A binder at this site has to cover greasy side chains while satisfying the charged ones that sit among them. The target is a Helicobacter protein containing a dihydroneopterin aldolase/epimerase domain, and its helices and loops mix leucines, an isoleucine and a phenylalanine with acidic and basic residues.

Target sequence: MKTKQGVHIHNLVFEAILGILEFERLKPQKISVNLDLFYTQLPNKVYLDYMEIQELIQKMMQENQYLLIEDALKDLSHALKTRYKEITELYLKISKLEISPNSQVGASVKIRYESNL

The starting antibody Fv: VH: DVQLQESGPSLVKPSQTLSLTCSVTGDFDRHDLWSWIRKFPGNRLEYMGYVAYKNKTIYNPSLKSRISITRDTSKNQYYLDLNSVTTEDTATYYCANILKDYWGQGTLVTVSA VL: DIVLTQSPATLSVTPGNSVSLSCRASQSVNEYLHWYQQKSHESPRLLIKAATTRMSGIPSRFSGSGSGTDFTLSINSVETEDFGMYFCQQILGVPVTFGGGTKLEIK

Backbone model:
Amino acid sequence: MKTKQGVHIHNLVFEAILGILEFERLKPQKISVNLDLFYTQLPNKVYLDYMEIQELIQKMMQENQYLLIEDALKDLSHALKTRYKEITELYLKISKLEISPNSQVGASVKIRYESNL
Amino acid sequence: DVQLQESGPSLVKPSQTLSLTCSVTGDFDRHDLWSWIRKFPGNRLEYMGYVAYKNKTIYNPSLKSRISITRDTSKNQYYLDLNSVTTEDTATYYCANILKDYWGQGTLVTVSA
Amino acid sequence: DIVLTQSPATLSVTPGNSVSLSCRASQSVNEYLHWYQQKSHESPRLLIKAATTRMSGIPSRFSGSGSGTDFTLSINSVETEDFGMYFCQQILGVPVTFGGGTKLEIK
Repeated sequence: MKTKQGVHIHNLVFEAILGILEFERLKPQKISVNLDLFYTQLPNKVYLDYMEIQELIQKMMQENQYLLIEDALKDLSHALKTRYKEITELYLKISKLEISPNSQVGASVKIRYESNL
Repeated sequence: DVQLQESGPSLVKPSQTLSLTCSVTGDFDRHDLWSWIRKFPGNRLEYMGYVAYKNKTIYNPSLKSRISITRDTSKNQYYLDLNSVTTEDTATYYCANILKDYWGQGTLVTVSA
Repeated sequence: DIVLTQSPATLSVTPGNSVSLSCRASQSVNEYLHWYQQKSHESPRLLIKAATTRMSGIPSRFSGSGSGTDFTLSINSVETEDFGMYFCQQILGVPVTFGGGTKLEIK
């Protein structure tokens, strides 16, 4: 019996260089990442490791110093799907926590992967 | 080791487009912001805007309707186009990467009939 | 736009004396304030980044202080090579803005 399983990472907070504004390039800022993904779990196959997924996200965000959140979303979603081909859909949101005194601002992507028929 | 050099006309007539080139020796860093800054007579500096990778730009709102900054990574160059100039656009123009403190030598552009 | 007001506009000093240059912002720029020197016929040169961090190769007689809206560049024991224009720059707001400058000249 195959099942649809979820991995959820919420409020993953760390510092990274992110953004196109001059001050954003000067030093890391606090960001949060929220991920909801779903995958087809087949009998006798291992479950996806949420700690491995969390480490992948943090490493990519800290190493790539993205200028645009949208580019980060594209790269992360591609890396996750490439590494875990069983992913059927994901929602990924990246937020800047300190850029606005009265709000947190960010962008998100929601992807549903089509199956070949 | 990066060097920047401005090139373009020293005299432009009112209502025309001012076009400048910044030539960069060394590689563009994909994370860098490449700026144009001008210094008016009387020592007032104005940050005009910048271009980043994938031609993403941020412009000074006071110039938004007239300014275009673009880049050509195959030539290691980036460009300033300023439309509809007036004598108030007479200034020394610098290309710069301000976070790394790289500046061109500056080029004086006079807008005069 | 965030306005940076530099004072005084001109500062006359005898070499060997110490001076302080002021930069005031119209709203907080936190620590995102830089100090530049520009001598005649030269490009600007970054002295102090982020209000207090002296750039490599800048003499220790230069120091920066302040945060928020009030910032100071101090030069202890001014040397003849220090004469020229000094600008503050904020990078928090869009657009990036500069102060009007302080001319440091020999008395």

Every structure and binding change described here was computed, not measured. H: and L: mark the antibody's heavy and light chains, each numbered sequentially, and unprefixed residues belong to the target. Each trial modified the reference, meaning the best design so far.

The first trial changed H:lysine 56 to arginine in CDR-H2 and L:leucine 92 to tryptophan in CDR-L3. The old residues lay against Leu68 and Phe23, respectively. The model flagged the pair as probably tighter than the start, and it became the reference. H:Arg56 added Leu67 and a salt bridge to Asp71, which lost its hydrogen bond from H:Tyr53, while L:Trp92 stayed on Phe23. Arginine's reach, the broad indole or both may have helped.

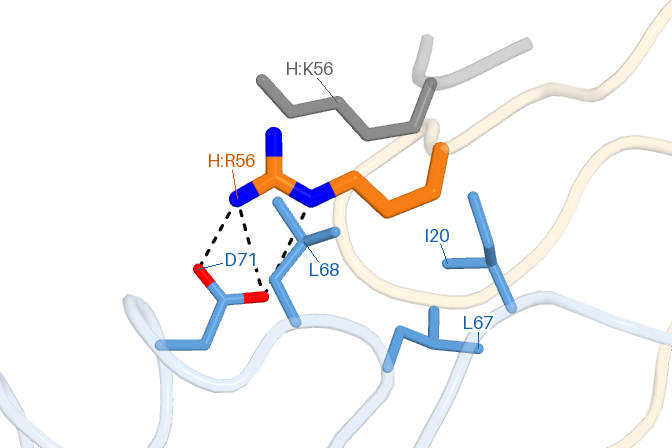
H:lysine 56 (gray) to arginine (orange), with target residues Leu67, Leu68 and Asp71 in blue. The close-ups each come from a single predicted structure, whose polar contacts are dashed; the text counts only contacts that most of the models share.

Trial 2 changed H:tyrosine 50 to isoleucine, H:arginine 56 to lysine and H:leucine 99 to phenylalanine. Besides the arginine's contacts, this involved the tyrosine's hydrogen bond to the Ile20 backbone and the leucine's packing against Arg25 and Leu26. The computed outcome was strongly negative for binding. No reliable pose emerged to explain why.

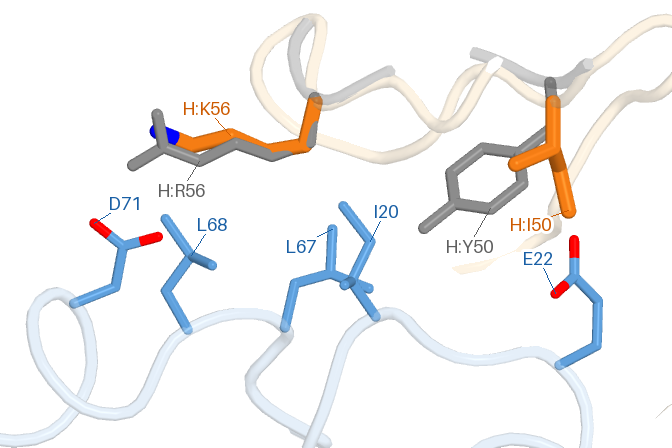
H:arginine 56 to lysine and H:tyrosine 50 to isoleucine, with Ile20 and Asp71.

Trial 3 changed H:arginine 56 to tyrosine at Asp71 and L:tryptophan 92 to glycine at Phe23. Built into the reference, these replacements loosened predicted binding. H:Tyr56 offered Asp71 a neutral hydrogen bond, L:Gly92 hardly reached Phe23, and L:Ile91 lost its backbone hydrogen bond to Phe23. Both charge pairing and burial probably suffered.

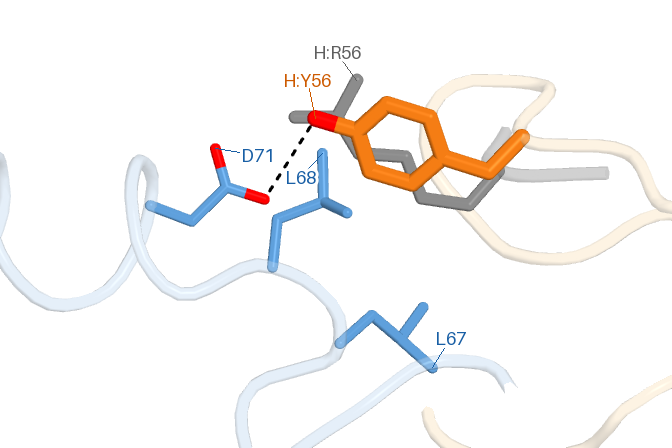
H:arginine 56 to tyrosine, with Leu67, Leu68 and Asp71.

Trial 4 changed H:lysine 54 to glutamine, H:leucine 99 to tyrosine and L:tyrosine 32 to glycine. The lysine had grazed Asp71 and Asp75, the leucine had met Arg25 and Leu26, and the CDR-L1 tyrosine had covered Phe23, Leu26 and Lys27. The modelled antibody appeared to bind far less tightly. Its placement was uncertain, though losing that ring was a plausible cause.

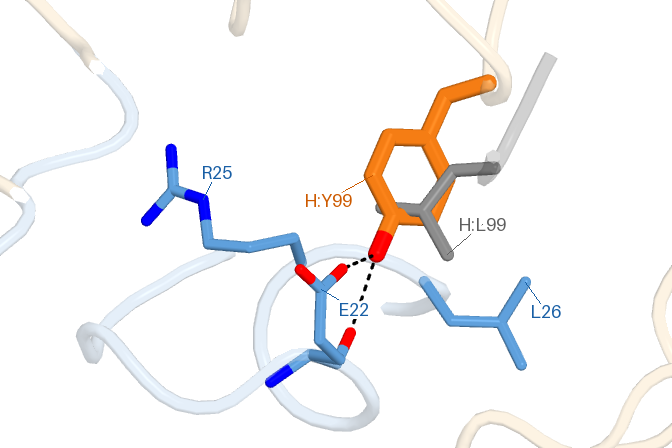
H:leucine 99 to tyrosine, with Glu22, Arg25 and Leu26.

Trial 5 returned to the partners of Asp71 and Phe23, changing H:arginine 56 to lysine and L:tryptophan 92 to methionine. The prediction was probably looser binding than the reference. H:Lys56 kept Leu67 and Leu68 but missed the salt bridge, and L:Met92 only brushed Phe23. Positive charge alone was apparently insufficient to engage Asp71.

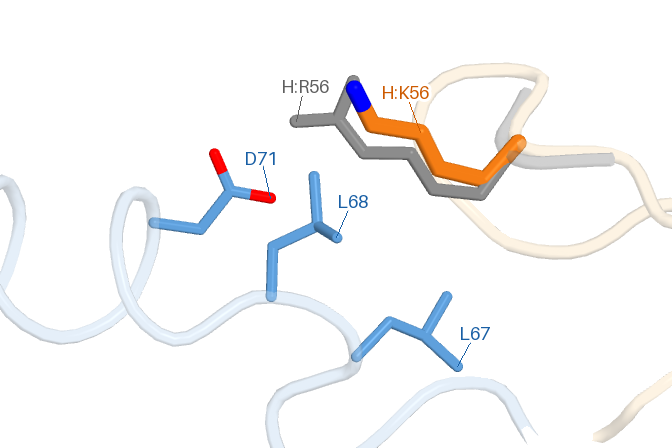
H:arginine 56 to lysine, with Leu67, Leu68 and Asp71.

Trial 6 changed H:serine 35 to threonine at the edge of Glu22, H:leucine 99 to isoleucine against Arg25 and Leu26, and L:tyrosine 32 to arginine over Phe23, Leu26 and Lys27. Computed binding fell sharply. There was no trustworthy pose, but an arginine near Lys27 could have been repelled.

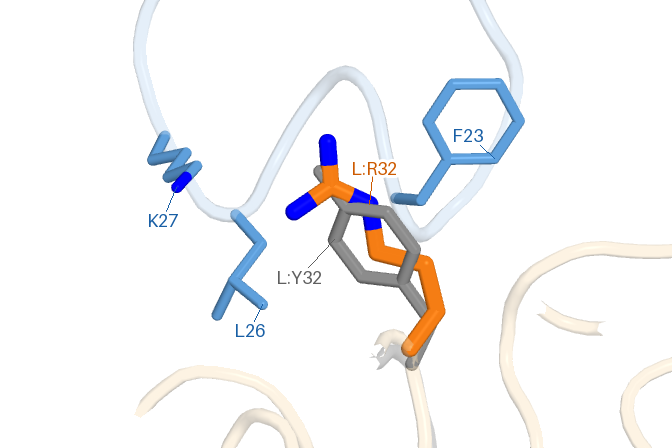
L:tyrosine 32 to arginine, with Phe23, Leu26 and Lys27.

Trial 7 combined H:leucine 33 to valine, H:serine 35 to aspartate, H:leucine 99 to phenylalanine and L:tyrosine 32 to arginine. Both leucines had touched Arg25, with the serine near Glu22 and the tyrosine over Phe23. These replacements greatly weakened predicted binding. The pose was again unresolved, so charge repulsion at Glu22 or Lys27 remained a guess.

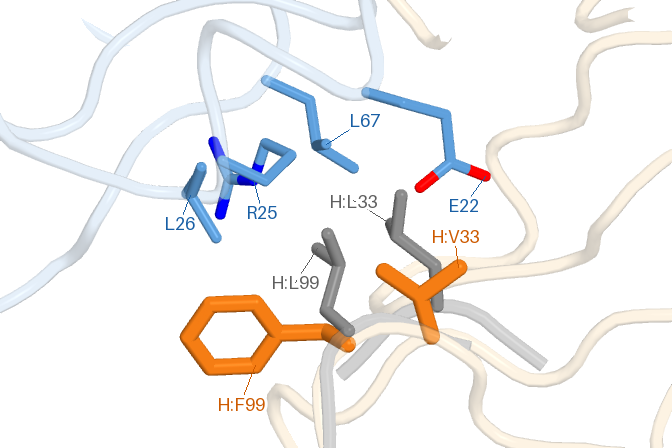
H:leucine 99 to phenylalanine and H:leucine 33 to valine, laid onto the earlier pose beside Glu22, Arg25 and Leu26.

Trial 8 changed H:arginine 30 to lysine, H:tyrosine 50 to arginine and H:alanine 52 to isoleucine. These had respectively grazed Asn64, bonded to the Ile20 backbone and brushed Leu67. In the model, the antibody appeared to bind less tightly. H:Arg50 kept the backbone bond and formed a salt bridge with Glu22, and H:Ile52 reached Ile20. However, framework H:Tyr47 lost its Glu22 hydrogen bond, and packing was lost at Arg25 and Leu67. The new contacts may have displaced better ones.

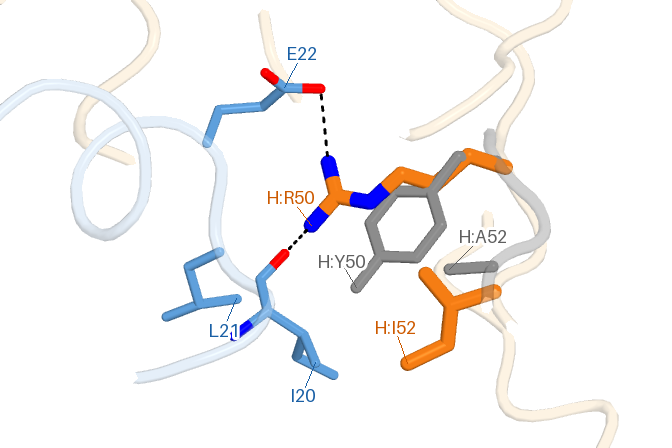
H:tyrosine 50 to arginine and H:alanine 52 to isoleucine near Ile20 and Glu22, with the old binder laid onto the new pose.

Trial 9 changed H:histidine 31 to phenylalanine, H:isoleucine 98 to serine, L:tyrosine 32 to tryptophan and L:valine 94 to tyrosine. In order, these had met Asn64 and Gln65, Glu22, the Phe23 patch and, faintly, Leu21. The model flagged the set as probably tighter, making it the reference. H:Phe31 and L:Trp32 kept their packing partners, H:Ser98 and L:Tyr94 made only glancing contact, and H:Tyr47 settled against Glu22. Better aromatic coverage perhaps outweighed losing the histidine's hydrogen bond to Asn64 and the salt bridge from L:Glu31 to Lys27.

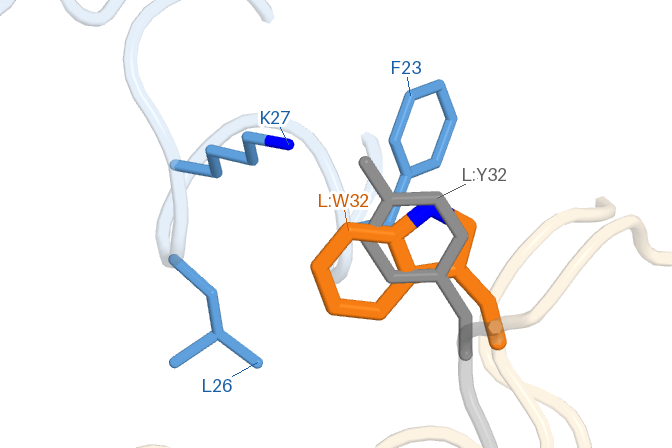
L:tyrosine 32 to tryptophan, with Phe23, Leu26 and Lys27.

Trial 10 changed H:phenylalanine 31 to leucine, H:tyrosine 53 to arginine and H:leucine 99 to isoleucine. Both rings had engaged Asn64 and Gln65, and the leucine had spanned Arg25 and Leu26. Against the reference, the computed outcome was negative. H:Leu31 lost steady contact, H:Ile99 kept only Leu26, and H:Arg53 sat near Arg25, suggesting repulsion on top of thinner packing.

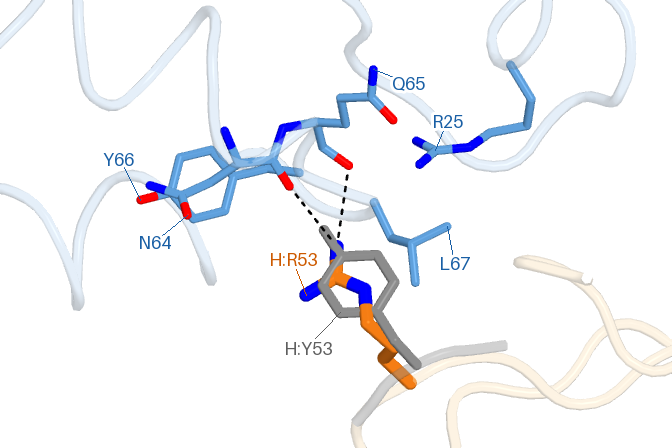
H:tyrosine 53 to arginine, with Arg25, Asn64 and Leu67.

Trial 11 changed L:tryptophan 32 to isoleucine over Phe23, Leu26 and Lys27, and L:valine 96 to asparagine against Glu22. Together they loosened predicted binding severely. L:Asn96 hydrogen-bonded to Glu22, but L:Ile32 reached only Leu26 and L:Ile91 lost its backbone bond. A polar contact probably could not repay the missing ring.

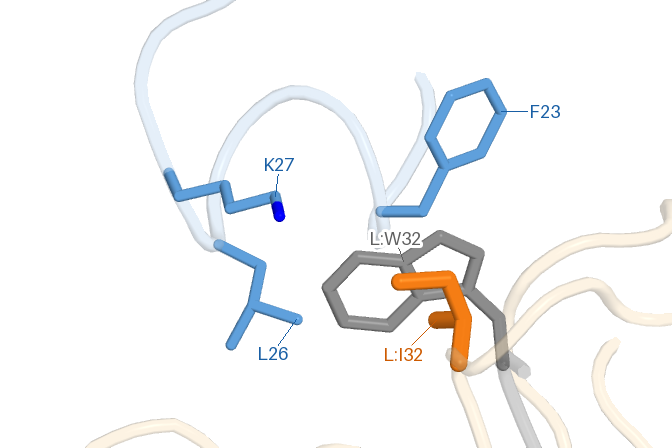
L:tryptophan 32 to isoleucine, with Phe23, Leu26 and Lys27.

Trial 12 changed H:tyrosine 53 to phenylalanine, H:isoleucine 58 to leucine and H:aspartate 101 to glycine. The tyrosine had rested on Leu67 and bonded to the Asn64 and Gln65 backbone, the isoleucine had touched Ile20, and the aspartate had no lasting partner. The modelled antibody appeared to bind more tightly and became the reference. H:Phe53 kept Leu67, H:Leu58 kept Ile20, and H:Gly101 made no steady contact. The contacts did not explain the gain, though the hydroxyl's bonds seemed dispensable.

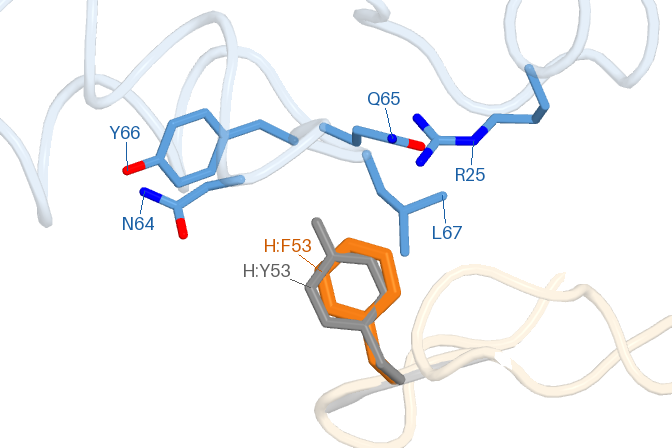
H:tyrosine 53 to phenylalanine, with Asn64, Gln65 and Leu67.

Trial 13 changed H:phenylalanine 31 to histidine at Asn64 and Gln65, H:phenylalanine 53 to aspartate at Leu67, H:arginine 56 to tyrosine at Asp71, and L:tyrosine 94 to valine at Leu21. The model marked this as probably looser. H:Asp53 and L:Val94 scarcely reached their partners, and the Asp71 salt bridge vanished along with one from H:Lys54 to Asp75. Any of these losses could have contributed.

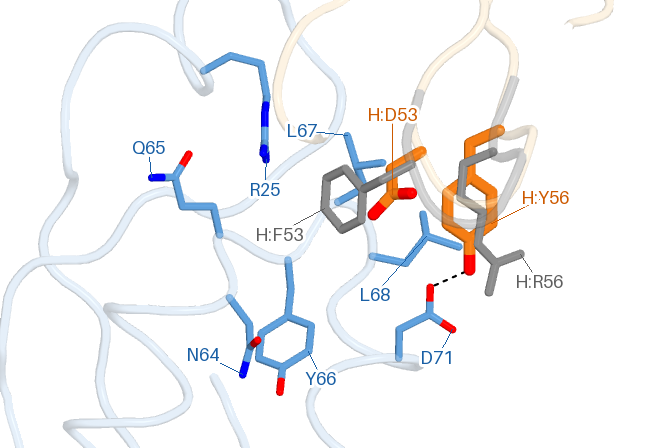
H:arginine 56 to tyrosine and H:phenylalanine 53 to aspartate, with Leu67, Leu68 and Asp71.

Trial 14 changed H:alanine 52 to glycine and H:serine 98 to methionine. The alanine had skimmed Leu67, and the CDR-H3 serine by now hydrogen-bonded to Glu22. The computed effect on binding was heavily negative. That bond disappeared, H:Leu33 and H:Tyr47 stopped packing against Glu22, and H:Phe53 left Leu67. Methionine may have crowded the glutamate's surroundings, or glycine may have slackened CDR-H2.

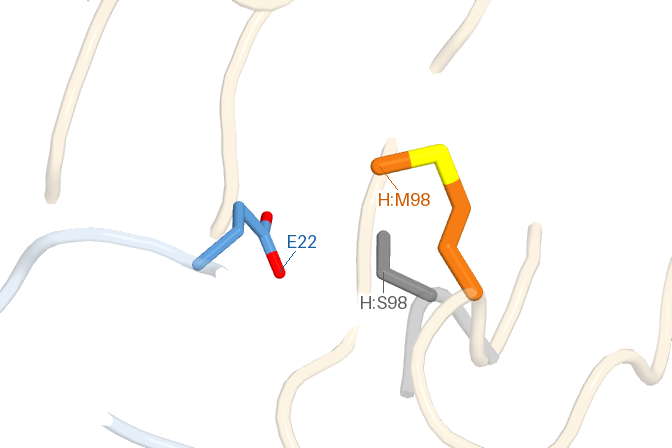
H:serine 98 to methionine, with Glu22.

Trial 15 changed H:phenylalanine 53 to tyrosine at Leu67, H:leucine 58 to methionine at Ile20, H:leucine 99 to tyrosine at Arg25 and Leu26, and L:tryptophan 92 to lysine at Phe23. Built into the reference, they weakened predicted binding. All kept those partners and H:Tyr53 added backbone hydrogen bonds, but H:Ser98 lost its bond to Glu22. Burying the new polar groups may have cost more than it returned.

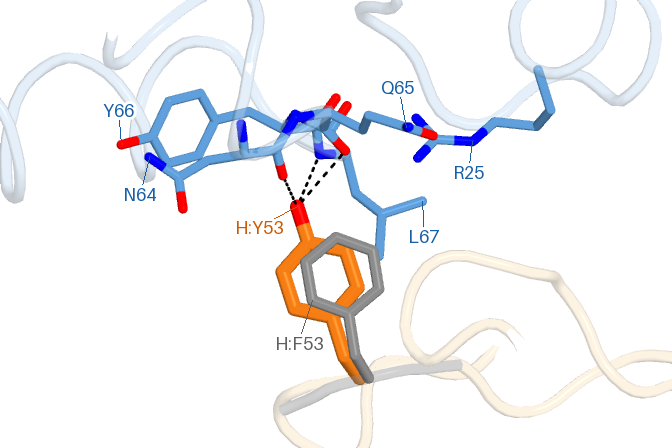
H:phenylalanine 53 to tyrosine, with Asn64, Gln65, Tyr66 and Leu67.

Trial 16 changed H:arginine 30 to leucine at the fringe of Glu63 and Asn64, H:leucine 99 to histidine at Arg25 and Leu26, and L:tyrosine 94 to arginine at Leu21. In the prediction, the antibody appeared to hold less tightly. H:His99 gained a bond to the Arg25 backbone, but H:Leu30 had no steady partner, L:Arg94 only grazed Leu21, and H:Leu33 left Glu22. Reduced packing was a possible cause.

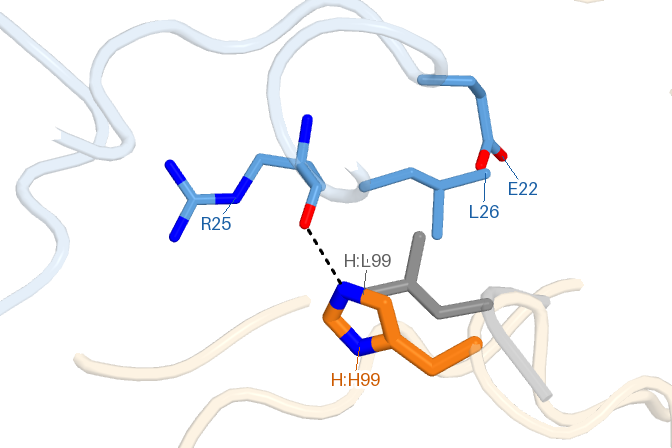
H:leucine 99 to histidine, with Glu22, Arg25 and Leu26.

Trial 17 changed H:lysine 54 to alanine and L:isoleucine 91 to methionine. The lysine had paired with Asp75, and the isoleucine had lain against Glu22 and Phe23. The computed outcome was negative for binding. The salt bridge was gone, and L:Met91 kept its backbone bond but traded packing against Phe23 for Leu26. Either change might have been responsible.

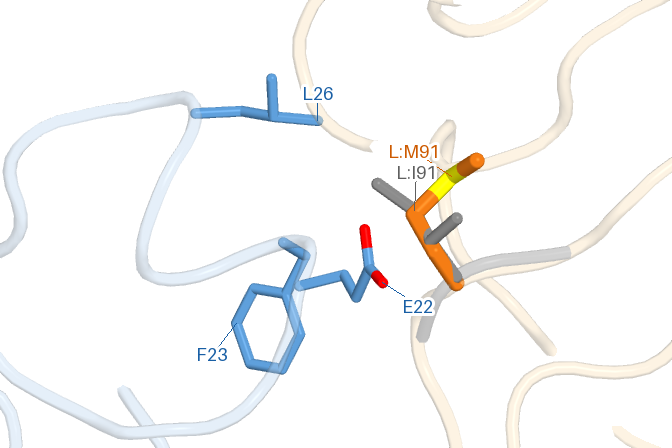
L:isoleucine 91 to methionine, with Glu22, Phe23 and Leu26.

The best design came from trial 12 and carried the replacements of trials 1, 9 and 12. Its predicted binding was far better than the start's, with a confidently modelled interface.

Final sequence: VH: DVQLQESGPSLVKPSQTLSLTCSVTGDFDRFDLWSWIRKFPGNRLEYMGYVAFKNRTLYNPSLKSRISITRDTSKNQYYLDLNSVTTEDTATYYCANSLKGYWGQGTLVTVSA VL: DIVLTQSPATLSVTPGNSVSLSCRASQSVNEWLHWYQQKSHESPRLLIKAATTRMSGIPSRFSGSGSGTDFTLSINSVETEDFGMYFCQQIWGYPVTFGGGTKLEIK

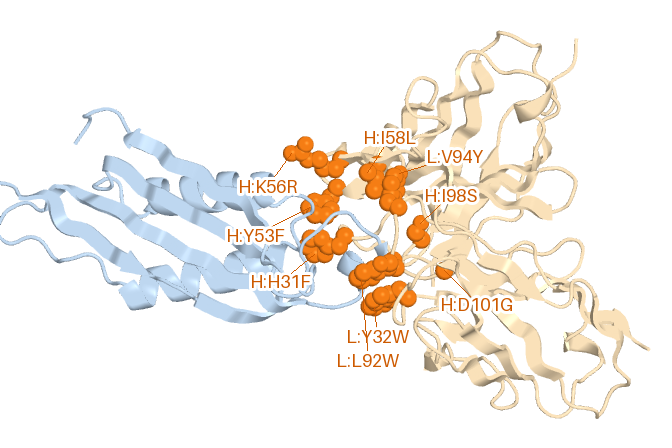
The final complex, with the target pale blue, the binder pale orange and side chains that differ from the start as orange spheres.

Because replacements always came in groups, preferences at single positions remain inferences. The predictions favored large aromatics around Phe23, in L:Trp32 and L:Trp92, supported by L:Ile91 and its backbone hydrogen bond. They also favored packing from H:Phe31 at Asn64 and Gln65, H:Phe53 at Leu67, H:Leu58 at Ile20, H:Leu99 at Arg25 and Leu26, and L:Tyr94 at Leu21. The preferred polar partners were H:Arg56 for Asp71, H:Lys54 for Asp75, the hydroxyls of H:Tyr47 and small H:Ser98 for Glu22, and H:Tyr50 for the Ile20 backbone. The predictions disfavored designs that removed the light-chain rings, put positive charge beside Arg25 or Lys27, or gained polar contacts by disturbing those already surrounding Glu22.